Antibody Fv variants against a bacterial ATP-binding protein

The target was a bacterial ATP-binding protein, or possibly one domain of it. Its site combined one face of a helix, the loop and strand that followed, and a neighbouring patch, with acidic side chains set among hydrophobic ones.

Target sequence: MGMAANEIERRILKALPDAIVEIRDLAGDGDHYAATVTSEAFRGKTRVQQHQMVNAAFGEDMGTVLHSLALQTKAPD

Starting design: VH: QVQLVQSGAEVKKPGASVKVSCKASGYTFTTFRLNWVRQAPGQGLEWMGEIKPVLGLTYYDEKFQGRVTMTRDTSISTAYMELSRLRSDDTAVYYCARADKPYTRSLAYWGQGTTVTVSS VL: DIQMTQSPSFLSASVGDRVTITCRASQSIYKHLAWYQQKPEKAPKRLIYKANTLQSGVPSRFSGSGSGTEFTLTISSLQPEDFATYYCQQGLIWLLTFGQGTKLEIK

Structure prediction before any mutation:
């Protein structure tokens, strides 16, 4: 459970080392997560582009990981 | 007022473990990451890792991976750093520290430090 | 890893002098740079964050500048209580790194 959340965040941080990732376990079940991802790489990008950049961190695991992961993305203030 | 109060000084032999505590007050403990930074005598600051209290997620500098374990007890707003297989070069002051905002990685609040001495 | 290099490592100056300490990052960190002051036997104290934002309660003689890879901390008129070691720190990526420190001695 904590290891699964750690892997999601570690994948994001590998692709976006500057990201600040806030992960929430939506139901306390270790299976449904929401993530807020903040990165300088998102500056000047559309929301769709930002989500695509995060999704790329998961590659072919996207269908198994992301059916349980809701995203919010933003650039730092 | 945000405060981080650490456990007292420790003297250990090589090969032992030490567990330093950091009790937080003056804020909602689960909303901020806690960082651990150490400083050997006469040396600079060395970041060890962080813990995110909500899920207990940890990130460590590779040089401590396998020897450091960071934990927390949210019921008493306390974080812990345990370092195992101690060596003499682990002699240092160990600090816990927190950013002033959840999205920043600079450290506004610091504990008073815990001196750990490792000697034969 | 992002390496942070401070110069000088040691600095002697007189009360009233203008002092400048430089910090260089091995890659762009935008403005994700903080400066700390540490006195003997004390925890570090954050002076500046986001390269140029002064921490509340820090005297206005302290200022920071720079972006990208080069940053400076300036003390406009050195006071006796400014004897300390100063560290820069990048906060861009999750693996935080500090400069090696600059020890400021008052003549």

All structures and binding effects here were predicted by computer, and none was measured. Numbering runs sequentially along each chain, and antibody residues carry a VH or VL label.

At the start, VH K52 formed a salt bridge with target E9 on the helix, and VH Y59 hydrogen bonded to the same glutamate. VH R105 and VL residues 92 to 94 held the target loop around P17 and D18, while VL Y30 and VL H32 met target E40. A script chose the mutations, applying them each time to the best design so far, the current lead.

VL I93->K was predicted to underperform the starting design by a wide margin. The isoleucine, in CDR-L3, had rested against target P17 and D18, and with lysine there was no reliable model of the complex. A positive charge beside an aspartate looks attractive, but a branched hydrophobic side chain probably suited the proline ring better.

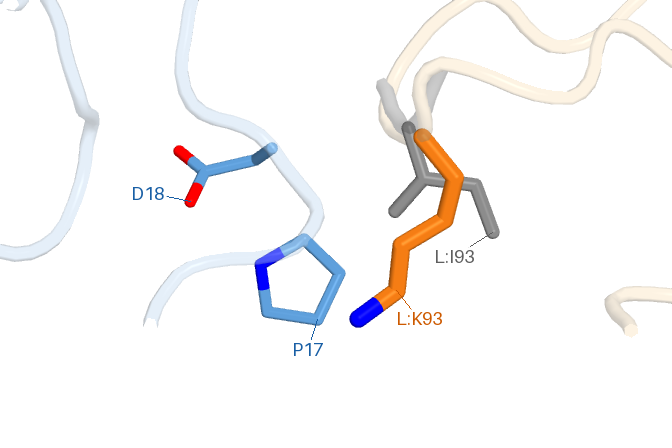
VL I93->K is overlaid on the earlier pose near target P17 and D18, with the old side chain gray, the new one orange and target residues blue. Dashes in these pictures mark polar contacts in a single prediction; the description keeps to bonds found in a majority of the models.

I'd call VH T58->S with VL I93->N a heavy loser for predicted binding. VH T58 in CDR-H2 had hydrogen bonded to target R10 through its own backbone, which serine could also do in principle. I suspected the polar asparagine beside target P17 more, but the variant could not be placed with confidence and neither mutation was tried alone.

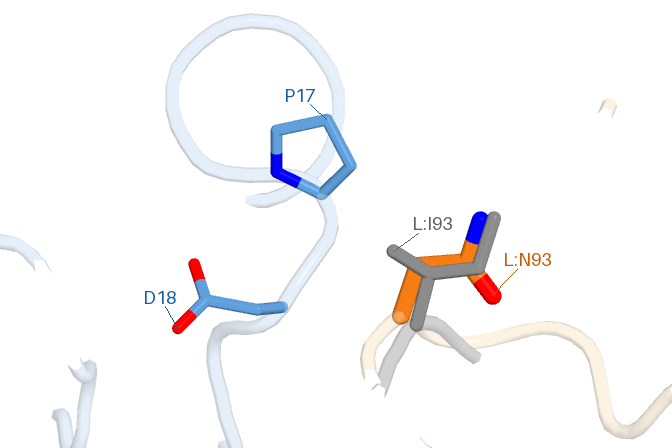
VL I93->N is overlaid on the earlier pose beside target P17 and D18.

Following VH L57->F and VL H32->Y, the complex showed greatly improved predicted binding, and this design became the current lead. In CDR-H2, leucine had touched only target N6, whereas phenylalanine lay along A5, N6 and E9 of the target helix. In CDR-L1, tyrosine kept the packing and hydrogen bond that histidine had made with target E40. Broader helix coverage and better hydrogen bond geometry were both plausible, so the credit stayed with the pair.

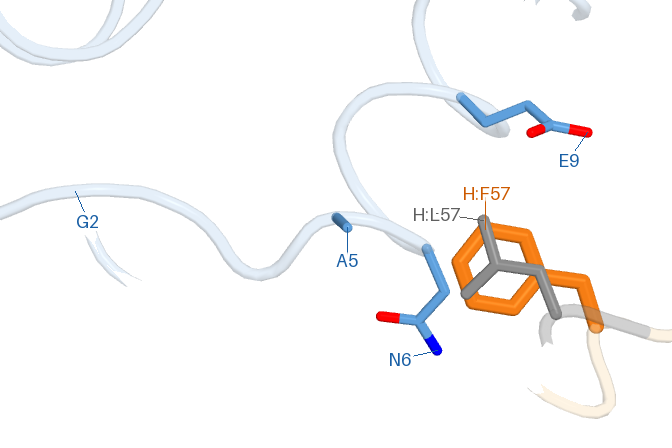
VH L57->F is shown with target G2, A5, N6 and E9.

VL Y32->F fell far short of the current lead in computed binding. The ring still lay against target E40, but the hydrogen bond disappeared. Since only the hydroxyl had been removed, this was good evidence that the position needed a donor for the carboxylate.

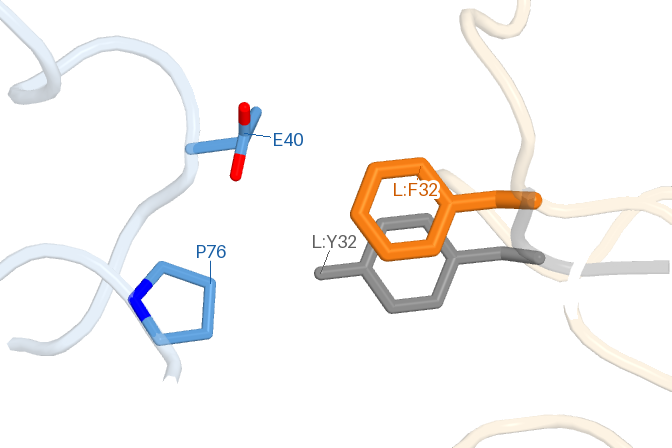
VL Y32->F is shown with target E40 and P76.

I'd rate VL L92->Y with VL I93->Y a big predicted loss. These CDR-L3 neighbours had together covered target P17 and D18, and the double mutant gave no trustworthy pose. Two adjacent tyrosines may have crowded the loop, though either could have been responsible.

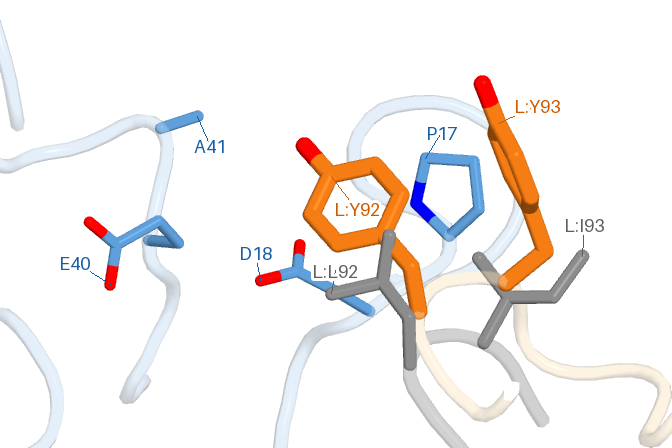
VL L92->Y and VL I93->Y appear with target P17, D18, E40 and A41.

After VL L92->F alone, modelled binding improved, and the mutation was carried forward. Phenylalanine kept leucine's contact with target D18 and also reached target E40. The larger ring apparently spanned two parts of the site, and it showed that an aromatic residue could fit here with VL I93 intact.

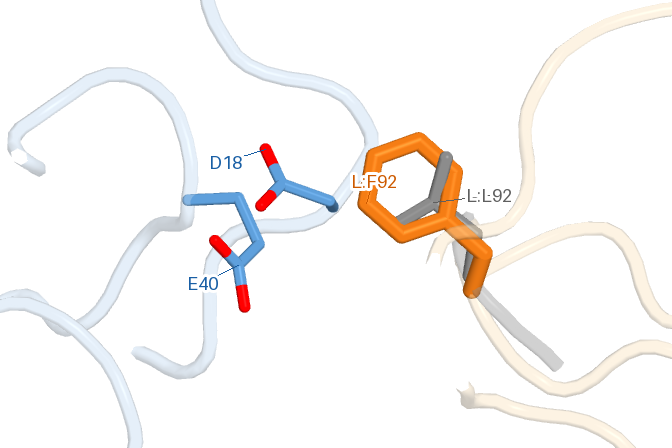
VL L92->F is shown with target D18 and E40.

VH R105->Y was predicted to trail the current lead badly. The CDR-H3 arginine had hydrogen bonded to the backbone of target D18 and A19 while leaning on target I20. No dependable pose emerged for tyrosine, whose single hydroxyl on a rigid ring probably could not replace several donors on a flexible arm.

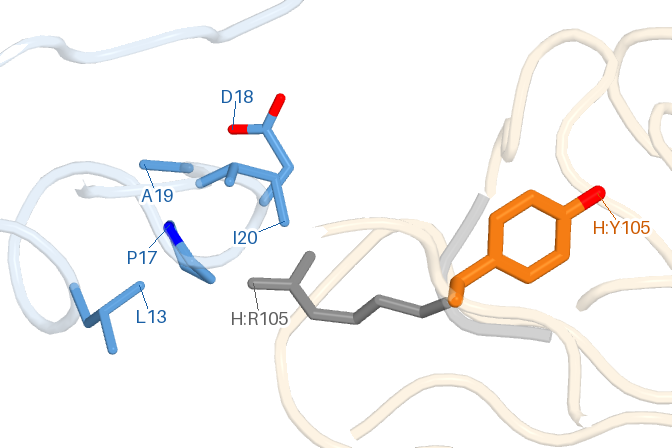
VH R105->Y is overlaid on the earlier pose near target D18, A19 and I20.

I'd call VL F92->K a loser for predicted binding. Lysine still touched target D18 but gave up target E40, and it formed no salt bridge with either. Despite the two nearby acids, this position seemed to reward packing surface over positive charge.

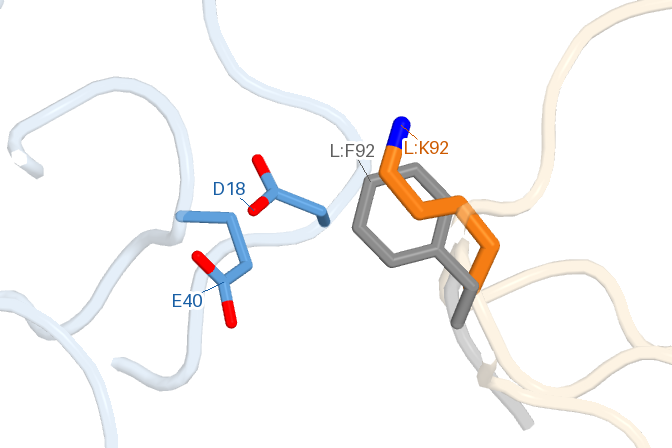
VL F92->K is shown with target D18 and E40.

Following VH Y103->F and VL F92->N, computed binding was severely impaired. In the current lead, VH Y103 of CDR-H3 touched target P76, and VL F92 spanned target D18 and E40. The variant lost a hydroxyl at one position and a ring at the other. Its placement was uncertain, and I could not divide the blame.

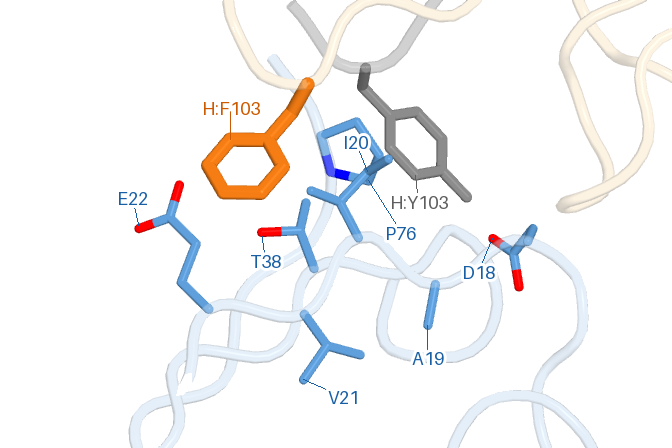
VH Y103->F is overlaid on the earlier pose among target residues including D18, I20, T38 and P76.

VH P102->G outperformed the current lead in the predictions and replaced it. The CDR-H3 proline had made no consistent contact, and glycine only grazed target I20, but the adjacent VH Y103 gained packing against target E40. Proline restricts the backbone and glycine frees it, so the benefit probably came from letting the loop seat its tyrosine better.

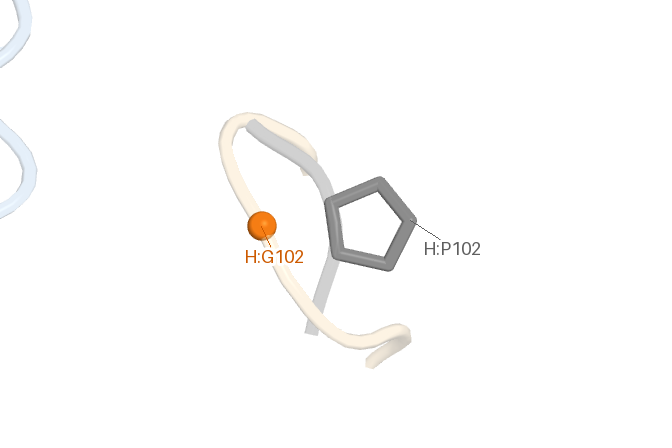
VH P102->G is shown with no target residue near enough to draw.

I'd put VH R105->W down as a major predicted loss. As with tyrosine, no convincing complex was obtained. Tryptophan offered plenty of surface for target I20 but only one side-chain donor, which again suggested that arginine's hydrogen bonds to the target backbone at D18 and A19 were hard to replace.

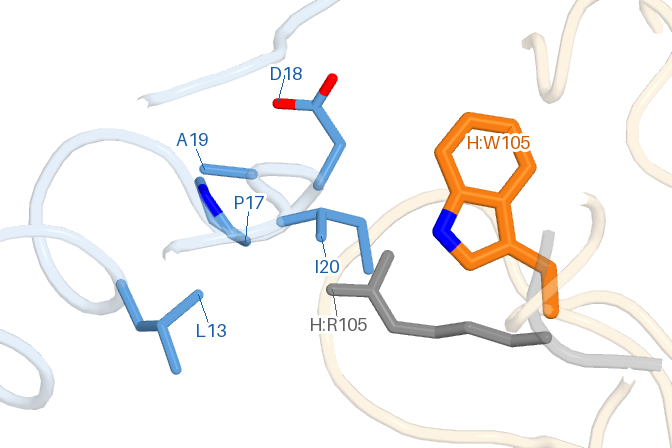
VH R105->W is overlaid on the earlier pose near target D18, A19 and I20.

With VL F92->A, the complex showed much weaker modelled binding. Alanine scarcely reached target D18 and lost target E40 altogether. This fitted the other single mutations here: phenylalanine covered both residues, leucine and lysine covered one, and a methyl group covered almost nothing.

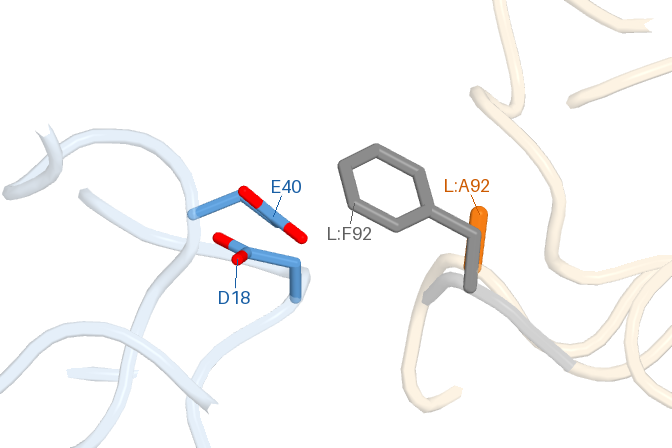
VL F92->A is shown with target D18 and E40.

VH L55->F with VL Y32->L was predicted to underperform the current lead. VH L55 in CDR-H2 had lacked a lasting contact, and phenylalanine merely brushed target I23. Leucine at VL 32 lost both the hydrogen bond and the packing with target E40. VH Y103 and VL F92 also let go of that glutamate, and VL I93 lost target D18. VL Y32 may have helped organize the whole patch, although the paired mutation left that unproven.

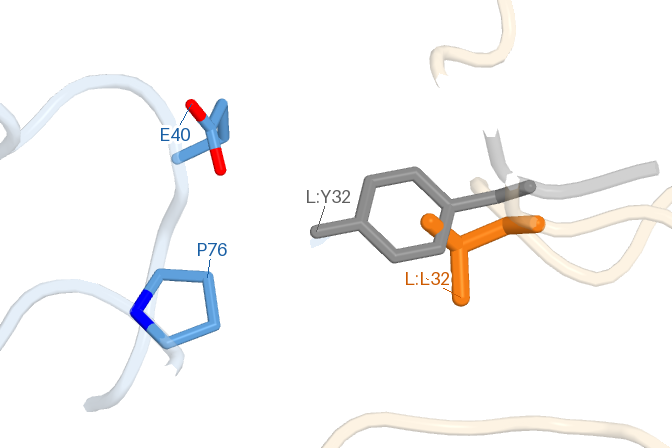
VL Y32->L is shown with target E40 and P76.

I'd call VH Y103->R a loser for computed binding. By then the tyrosine hydrogen bonded to target D18 and nestled among target D18, I20, T38, S39, E40 and P76. Arginine made a salt bridge with target D18 and a hydrogen bond to its backbone, but lost target T38, S39 and E40. The charge pair apparently did not repay the loss of the ring's broad packing.

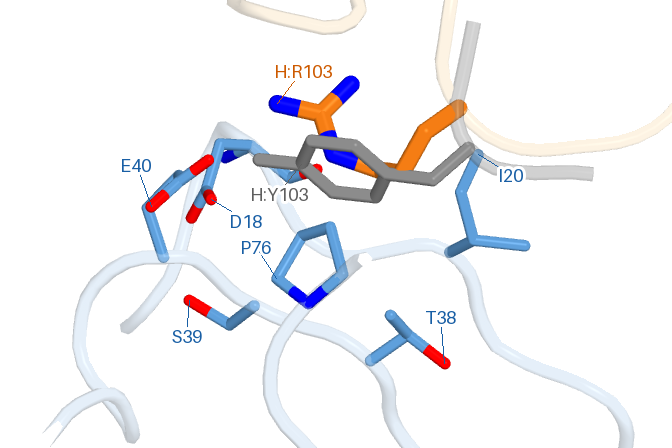
VH Y103->R is shown with target D18, I20, T38, S39, E40 and P76.

Following VL Y30->N, predicted binding was about unchanged, and the current lead was kept. The CDR-L1 tyrosine had rested on target E40, whereas asparagine hardly touched it, and VL I93 also lost its contact with target D18. Those contacts seemed to contribute little, a reminder that touching the target does not make a residue essential.

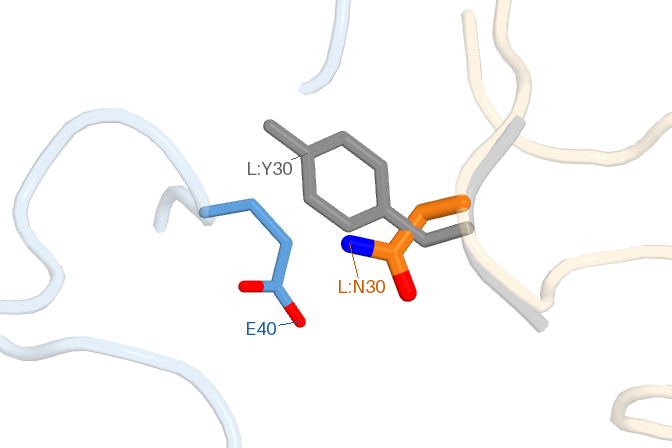
VL Y30->N is shown with target E40.

The best design overall carried VH L57->F, VH P102->G, VL H32->Y and VL L92->F. It was predicted to bind far better than the start, with a confidently modelled interface.

Final design: VH: QVQLVQSGAEVKKPGASVKVSCKASGYTFTTFRLNWVRQAPGQGLEWMGEIKPVLGFTYYDEKFQGRVTMTRDTSISTAYMELSRLRSDDTAVYYCARADKGYTRSLAYWGQGTTVTVSS VL: DIQMTQSPSFLSASVGDRVTITCRASQSIYKYLAWYQQKPEKAPKRLIYKANTLQSGVPSRFSGSGSGTEFTLTISSLQPEDFATYYCQQGFIWLLTFGQGTKLEIK

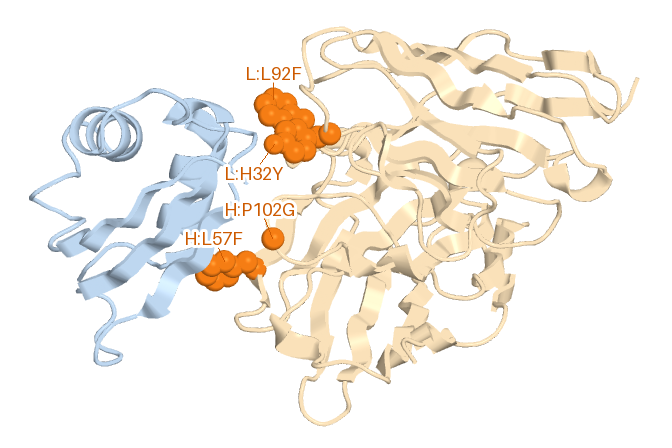
The whole final complex is shown with the target pale blue, the binder pale orange and the side chains that differ from the start as orange spheres.

Around target D18 and E40, the predictions favored aromatic packing and well-placed hydrogen bond donors: tyrosine with its hydroxyl at VL 32, phenylalanine at VL 92, and tyrosine at VH 103 beside a flexible glycine at VH 102. On the target loop they favored arginine at VH 105 for the backbone and isoleucine at VL 93 for target P17. Phenylalanine at VH 57 covered the helix, though it was only tested in a pair. VH K52 and VH Y59 held target E9, and VL W94 held target P17, but these were never varied. VL 30 tolerated a smaller polar residue.

The predictions argued against aromatics at VH 105, shrinking VL 92, removing the donor at VL 32, and every replacement tried at VL 93. They also discouraged adding positive charge simply because the site was acidic: lysine at VL 92 or VL 93 and arginine at VH 103 each did worse than the uncharged side chain already packed there.